Edits to a nanobody against a putative Se/S carrier protein

Our target is a putative Se/S carrier protein-like domain-containing protein from Oscillospiraceae, or possibly one domain of it. The site spans helices, strands and loops, and mixes hydrophobic side chains with charged ones. Every structure and outcome here is computed, and none rests on a binding measurement.

The target sequence: MDHYLIIARSVTYAQRMQRTLARAGVRCQIFRAPRDLTELGCAYAVRVAVSDLTDALTALHRESLDPVQIFLYQRGLYREVGR

The starting nanobody: EVQLVESGGGVVQPGGSLRLSCAASGFTFSDYNLYWYRQAAGIERELIASILYRGFTLYVDSVKGRFTISRDNSENTMYLQMNSLRAEDTGLYYCTAKRREEYGRRGAEDVKYWGQGTLVTVSS

Here is the predicted structure of the unmutated complex.
């Protein structure tokens, strides 16, 4: 299923993102990014539906929980958004 | 010294267009996420558009399809092209810049710069 991963700067930030998105009514799951997706191989993220990205990023921005990176999953592959 | 200066606001008829600019001095945009907010009288500022440091753009539903955000890092300038303007678009428009997040960053307060705003009035 197509989705976005919103990469957090730390696991603590991913947890805060999850709580913030839940309060904003955005369905999400905490997710450990695939090993080769980031240079470090151990980043945490929140996973959101494609249709929810704008609401998610707006809510996160209000709480100063802006992402490190954003990836789109389509057709079995992750692609960094914004290139 | 860090500054953001908005320009391009004015009075326009419904259906018209305006192009806002946000010029930065004292820092370079390349590591920054950039945002446009607007504030109507008696209402809190609302985020309307973002452009992330790698170029990804976001718009709130009320402006999607009518507004286009862009950035020119070589000119340290961000733009907002506003088309099909409506009376409800009237307000003070602000740009902001916030340094991109980095994995593992700790303790540092998020630095966000604000301009003074440029007024957009949509009326006949």
């Amino acid at each position: 299923m197509d989705h976005y991963l919103i990469i957090a700067r730390s696991v603590t930030y991913a947890q805060r993102m999850q709580r913030t998105l839940a309060r904003a009514g955005v369905r999400c799951q905490i997710f450990r990014a695939p090993r080769d997706l980031t240079e470090l191989g151990c980043a945490y993220a929140v996973r959101v539906a494609v249709s929810d990205l704008t609401d998610a990023l707006t809510a996160l921005h209000r709480e100063s929980l802006d992402p490190v990176q954003i990836f789109l999953y389509q057709r079995g592959l992750y692609r960094e958004v914004g290139r | 010294e860090v500054q953001l200066v908005e320009s391009g606001g004015g009075v326009v008829q419904p259906g018209g267009s305006l192009r806002l600019s946000c010029a930065a001095s004292g820092f370079t945009f390349s590591d920054y996420n950039l945002y446009w907010y607007r504030q109507a009288a008696g209402i809190e500022r609302e985020l309307i558009a973002s452009i992330l440091y790698r170029g990804f753009t976001l718009y709130v539903d009320s402006v999607k399809g009518r507004f286009t955000i862009s950035r020119d890092n070589s000119e340290n300038t961000m733009y907002l092209q506003m088309n099909s303007l409506r009376a409800e678009d009237t307000g003070l428009y602000y740009c902001t810049a916030k340094r991109r997040e980095e994995y593992g960053r700790r303790g540092a307060e998020d630095v966000k710069y604000w301009g003074q705003g440029t007024l957009v009035t949509v009326s006949s």

Residues are numbered sequentially along each chain, not by an antibody scheme. Each mutant is made from the best design so far, which we call the template, and is compared with it. We begin with the starting nanobody in that role.

1. We change Gly104 to Ala in CDR3, and the predicted effect is strongly negative. In the template, this glycine forms a backbone-to-backbone hydrogen bond with target Arg9, whereas the mutant cannot be placed reliably on the target. Glycine allows backbone angles that alanine disfavors, so the added methyl group may distort the loop.

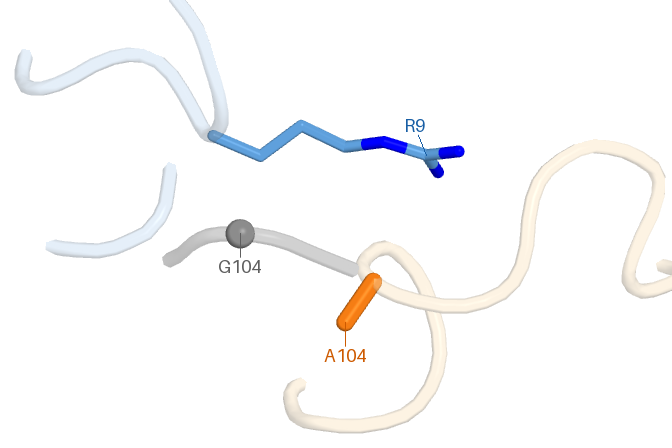
Gly104 to Ala beside target Arg9, with the old side chain in gray, the new one in orange and the target in blue, as in all close-ups. These views use one predicted model apiece and draw its polar contacts as dashes; some don't hold up in repeat predictions, and the text doesn't count them.

2. With Tyr35 to Phe in CDR1 and Tyr103 to Gly in CDR3, the modelled interface deteriorates sharply. The template's Tyr35 rests against target His61, while its Tyr103 lies against target Arg9, Leu40 and Ala43 and hydrogen bonds to the Cys42 backbone. The mutant's position is uncertain. Losing a whole ring seems costlier than losing a hydroxyl, but the edits are not tested apart.

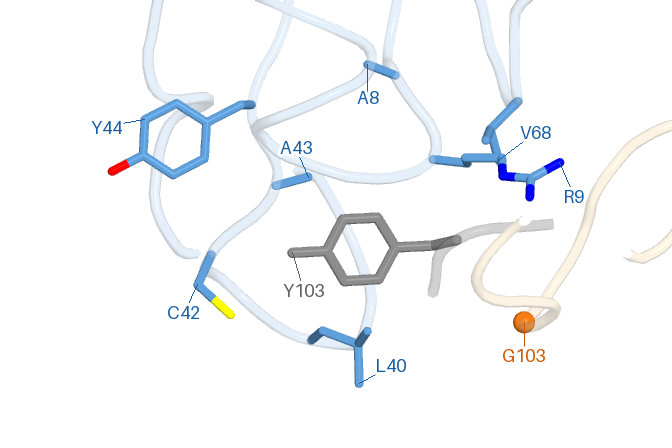
Tyr103 to Gly, with target residues including Arg9, Leu40, Cys42 and Ala43.

3. Glu101 to Ile and Asp110 to Ser, both in CDR3, come out far behind in the prediction. Both original acids form salt bridges with target Arg9, and Glu101 also touches target Asp66 and Val68. No dependable binding mode emerges, plausibly because neither replacement can balance the arginine's charge.

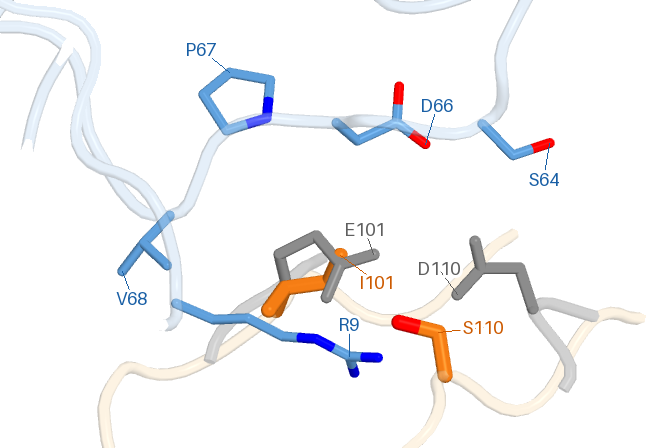
Glu101 to Ile and Asp110 to Ser, near target Arg9, Asp66 and Val68.

4. Another CDR3 pair, Glu101 to Arg and Tyr103 to Val, is predicted to be highly deleterious. A positive charge replaces a salt-bridge partner of target Arg9, and a short branched side chain replaces the ring that reaches target Leu40. Repulsion and lost packing are reasonable guesses, though there is no trustworthy complex to inspect.

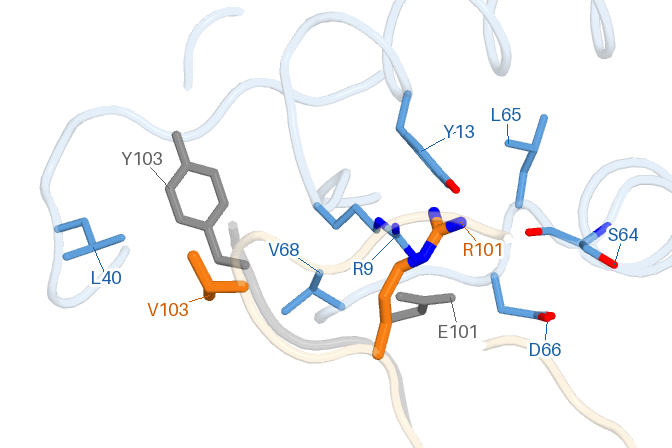
Glu101 to Arg and Tyr103 to Val, with target Arg9, Leu40, Asp66 and Val68.

5. For Gly104 to Glu with Asp110 to Gln, the predicted effect is negative. Both template residues engage target Arg9, the glycine through its backbone and the aspartate through its charge. The mutant's placement is unresolved. Glutamine cannot keep the salt bridge, and glutamate may strain the loop.

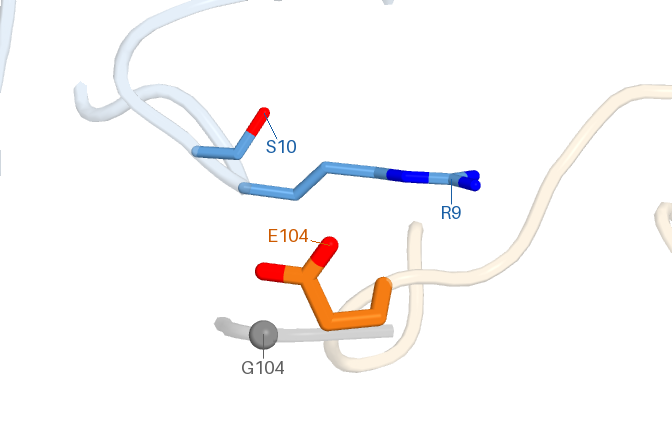
Gly104 to Glu beside target Arg9 and Ser10.

6. Leu52 to Ile in CDR2, together with Gly104 to Asn, is predicted to be neutral, and the template stays. Where Leu52 grazes target Ile70, Ile52 sits against target Pro67, and Asn104 keeps the backbone bond to target Arg9. Binder Tyr53 gains contacts with target Val68, Gln69 and Glu80, while binder Arg54 and Leu58 lose some packing. Asparagine adopts glycine-like backbone angles more readily than alanine or glutamate, which may explain the tolerance.

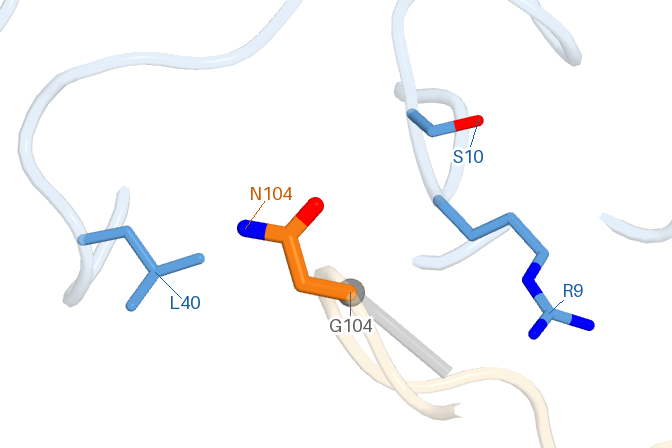
Gly104 to Asn, with target Arg9, Ser10 and Leu40.

7. Glu101 to Gly, on its own, is far inferior by the score. It removes the salt bridge to target Arg9 and the packing against target Asp66 and Val68, and the nanobody finds no convincing position. The glutamate therefore matters in the model, although its charge, its packing and its effect on loop flexibility could all contribute.

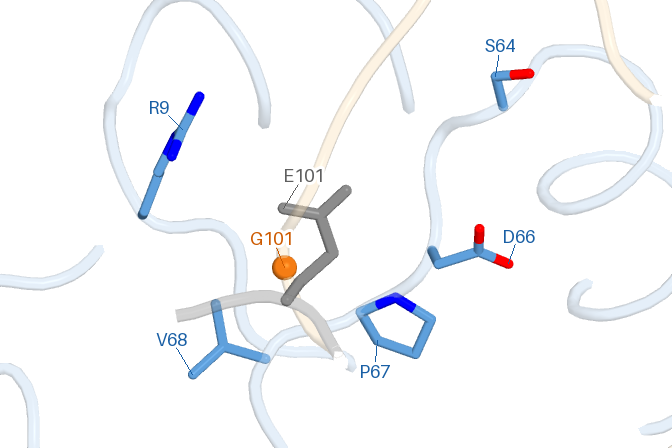
Glu101 to Gly, near target Arg9, Asp66 and Val68.

8. The mutant carrying Leu52 to Val and, in CDR3, Glu102 to His comes out behind in the prediction. Leu52 only brushes target Ile70, and Glu102 does the same at target Arg9 and Val68. These marginal contacts do not explain the decline, and the new complex is too uncertain to help.

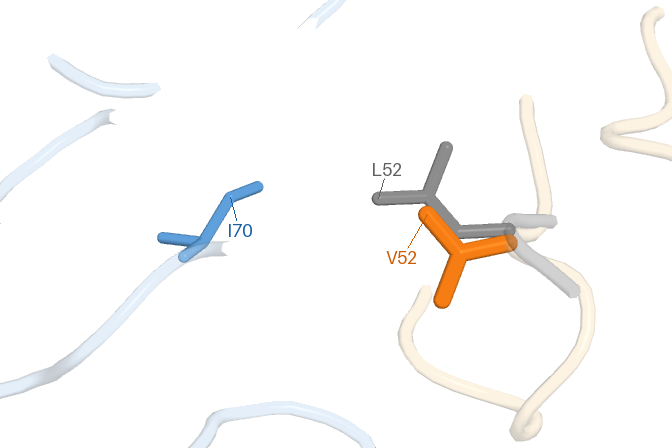
Leu52 to Val beside target Ile70.

9. Combining Leu52 to Asn with Glu101 to Thr has a strongly negative predicted effect. Asparagine makes the light contact with target Ile70 polar, and threonine lacks the reach and charge to pair with target Arg9. No reliable arrangement is found. Given mutant 7, losing the glutamate may be sufficient cause.

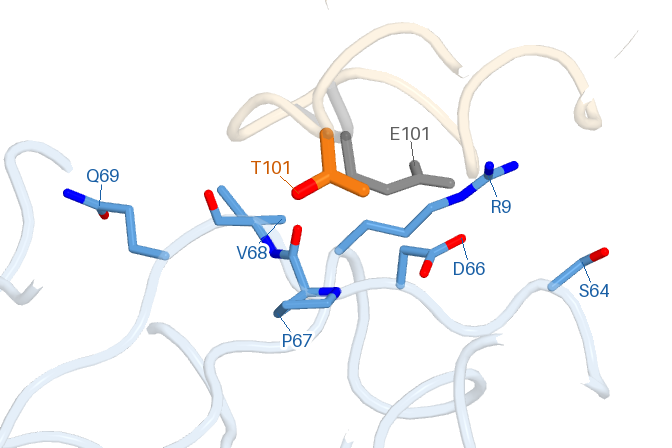
Glu101 to Thr, with target residues including Arg9, Asp66 and Val68.

10. When we change Arg105 to Phe in CDR3, the modelled interface deteriorates severely. Arg105 hydrogen bonds through its backbone to target Arg9, despite their like charges lying close together. Removing that repulsion sounds helpful, yet the mutant cannot be docked with confidence. The contacts offer no clear explanation.

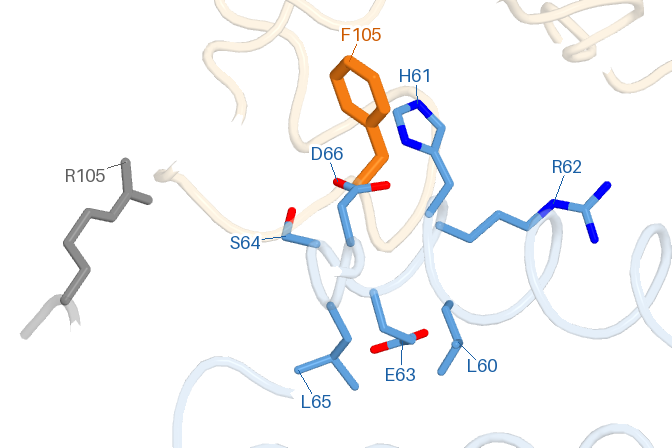
Arg105 to Phe, with the target stretch from Leu60 to Asp66.

11. In CDR2, Leu58 to Gly and Tyr59 to Pro are predicted to be very deleterious. Leu58 lies against Thr54 and Leu57 of a target helix, which Tyr59 only skims. The mutant has no well-defined position. Glycine gives up the hydrophobic packing, and proline may disturb the local backbone.

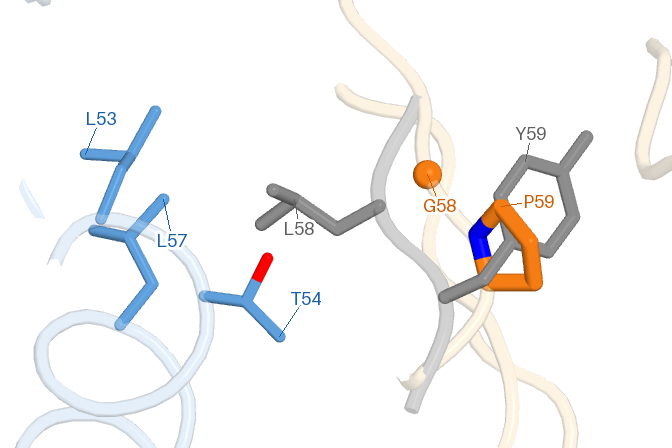
Leu58 to Gly and Tyr59 to Pro, beside target Leu53, Thr54 and Leu57.

12. Lys112 to Leu, in CDR3, comes out far ahead in the prediction and becomes the template. Both side chains make only glancing contact with target His61, so the visible gains lie elsewhere. Binder Tyr53 hydrogen bonds to the target's Val68 backbone, the binder's Gly107 backbone bonds to target Arg9, and binder Glu109 forms a salt bridge with target Arg16. Perhaps removing the positive charge lets CDR3 settle more favorably.

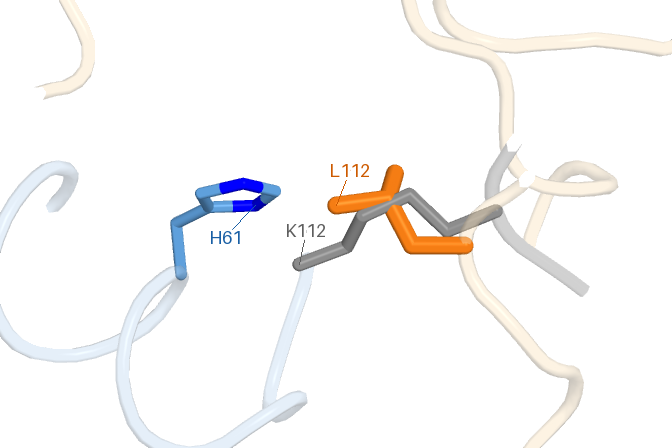
Lys112 to Leu beside target His61.

13. The CDR2 pair Arg54 to Glu and Gly55 to Leu is far inferior by the score. In the template, Arg54 forms a salt bridge with target Glu80 and lies against target Arg83, while Gly55 just reaches target Gly82. Neither replacement holds a lasting contact, and the recent gains at binder Gly107 and Glu109 disappear, although binder Asp110 pairs with target Arg9 again. Target Glu80 may repel the new acid, or the leucine may not fit the turn.

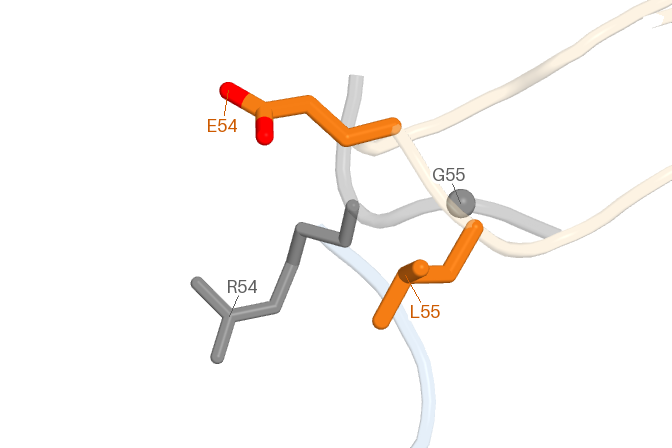
Arg54 to Glu and Gly55 to Leu, with no target residue near enough to draw.

14. Staying in CDR2, Tyr53 to Phe with Phe56 to Lys has a large negative predicted effect. Tyr53 hydrogen bonds to the target's Val68 backbone, and Phe56 nestles among target Leu53, Leu57, Ile70 and Val81. We get no credible complex for the mutant. A charged lysine probably suits that hydrophobic patch poorly, though the missing hydroxyl may also count.

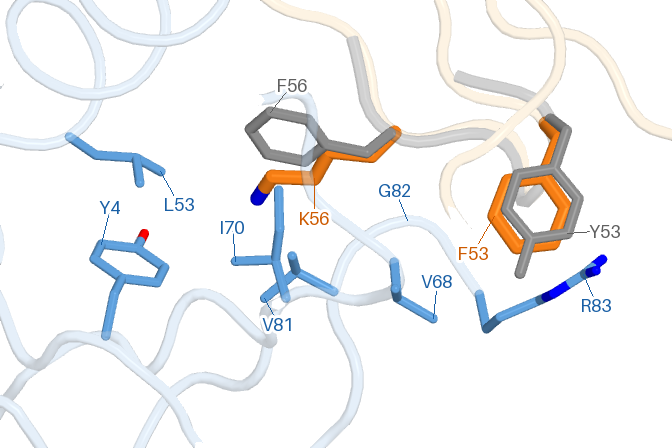
Tyr53 to Phe and Phe56 to Lys, with target Leu53, Val68, Ile70 and Val81.

15. Leu52 to Ile, now paired with Ala108 to Met in CDR3, falls far behind in the prediction. Ile52 again meets target Pro67, while Met108 keeps no consistent contact where alanine grazes target Arg9. Binder Tyr53 trades its bond to target Val68 for contacts with target Gln69 and Glu80, and binder Gly107 loses its bond to target Arg9. The isoleucine belongs to a neutral pair in mutant 6, which casts suspicion on methionine, but the template differs.

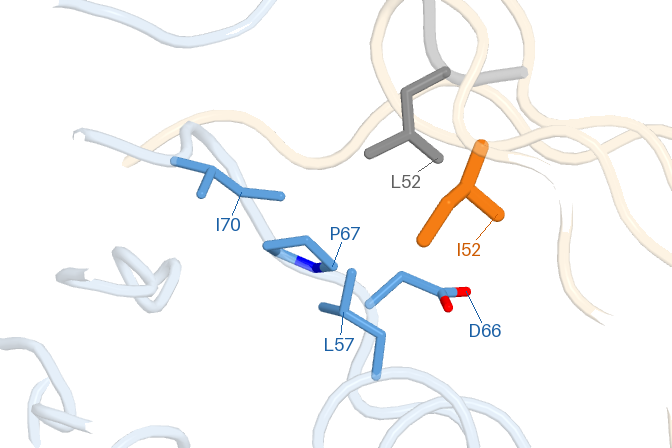
Leu52 to Ile, with target Leu57, Asp66, Pro67 and Ile70.

16. With Arg54 to Gly and Leu112 to Glu, the modelled interface improves, and both edits enter the template. Gly54 gives up the salt bridge to target Glu80 but bonds backbone to backbone with target Arg83, against which binder Leu52 and Tyr53 now pack. Glu112 turns a faint contact with target His61 into a hydrogen bond. Some contacts go, including binder Tyr53's bond to target Val68. Relief of the repulsion near target Arg83 may help, but neither edit can be credited alone.

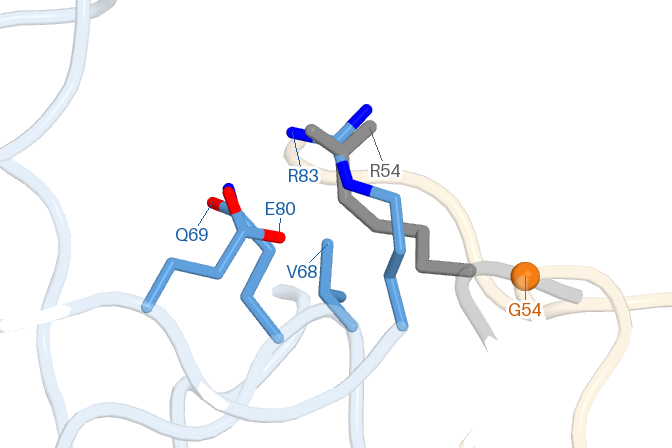
Arg54 to Gly, with target Val68, Gln69, Glu80 and Arg83.

17. Leu52 to Tyr and Gly54 to Leu are together predicted to be beneficial, and both are carried forward. Tyr52 keeps the contact with target Arg83 and extends to target Pro67. Leu54 retains the backbone bond to that arginine and adds packing against it, while binder Gly55 gains its own backbone bond there. The larger, uncharged side chains seem to hold the end of the target chain more snugly.

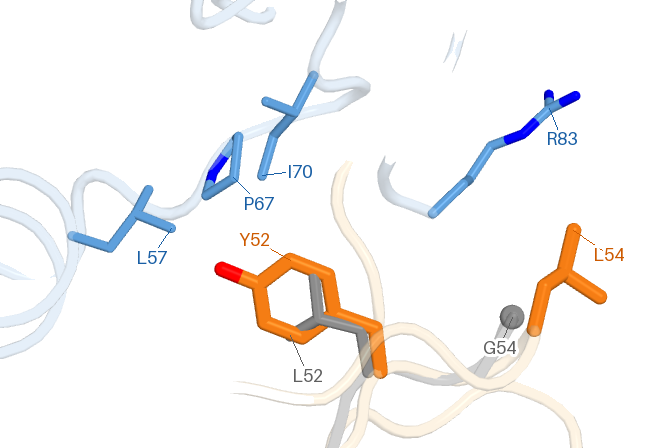
Leu52 to Tyr and Gly54 to Leu, with target Leu57, Pro67, Ile70 and Arg83.

18. Tyr52 to Phe with Phe56 to Pro is far inferior by the score. The template's Tyr52 touches target Pro67 and Arg83, and its Phe56 covers target Leu57, Ile70, Val81 and Gly82. The mutant's binding mode is undetermined. Proline removes the ring and constrains the backbone, making it the likelier cause, though the edits are not separated.

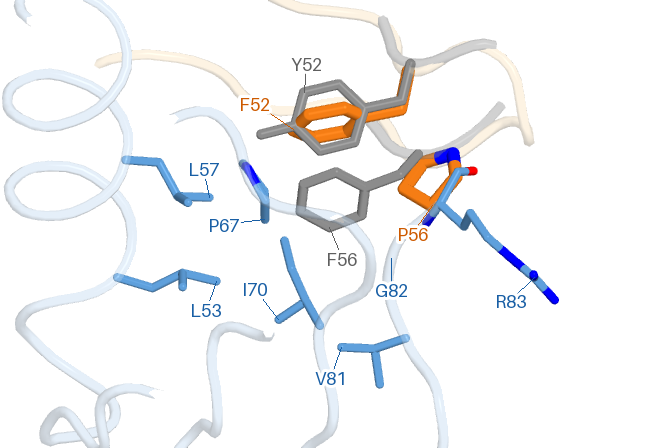
Tyr52 to Phe and Phe56 to Pro, with target Leu57, Pro67, Ile70, Val81 and Arg83.

The best design overall is mutant 17, which is far ahead of the start in the prediction. Its net edits are Leu52 to Tyr, Arg54 to Leu and Lys112 to Glu.

Its sequence: EVQLVESGGGVVQPGGSLRLSCAASGFTFSDYNLYWYRQAAGIERELIASIYYLGFTLYVDSVKGRFTISRDNSENTMYLQMNSLRAEDTGLYYCTAKRREEYGRRGAEDVEYWGQGTLVTVSS

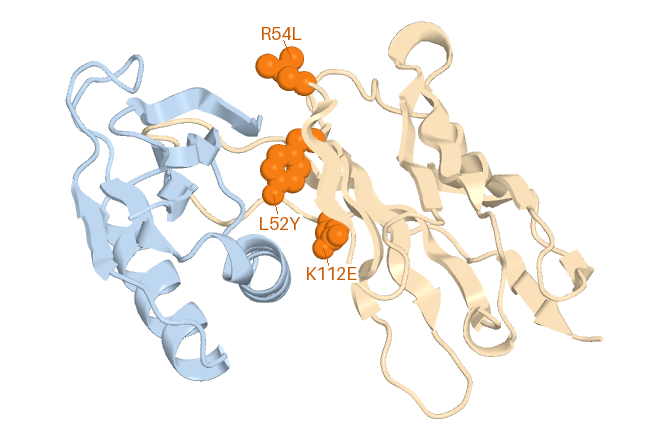
The final complex, with the target in pale blue, the binder in pale orange and the side chains that differ from the start as orange spheres.

So what does this target want from a binder? In CDR3, the predictions favor an acid at 101 to pair with target Arg9, and a loop shape that offers that arginine the backbone of Gly104, Arg105 and Gly107. The best model also lays binder Tyr103 against target Leu40, Ala43 and Val68, and pairs binder Glu109 with target Arg16. Around target His61 it places binder Tyr35, framework Tyr37 and Leu47, and position 112, where leucine or glutamate appears preferable to lysine.

In CDR2, the predictions favor hydrophobic side chains at 56 and 58, here phenylalanine and leucine, for the patch around target Leu57. They also favor tyrosine at 52, an uncharged residue at 54 and glycine at 55 to hold target Arg83 through packing and backbone bonds. They argue against losing the binder's Glu101, or placing alanine at 104 or phenylalanine at 105. On the less direct evidence of paired edits, they also discourage small side chains at 103, lysine or proline at 56, and an acid at 54 beside a bulky residue at 55.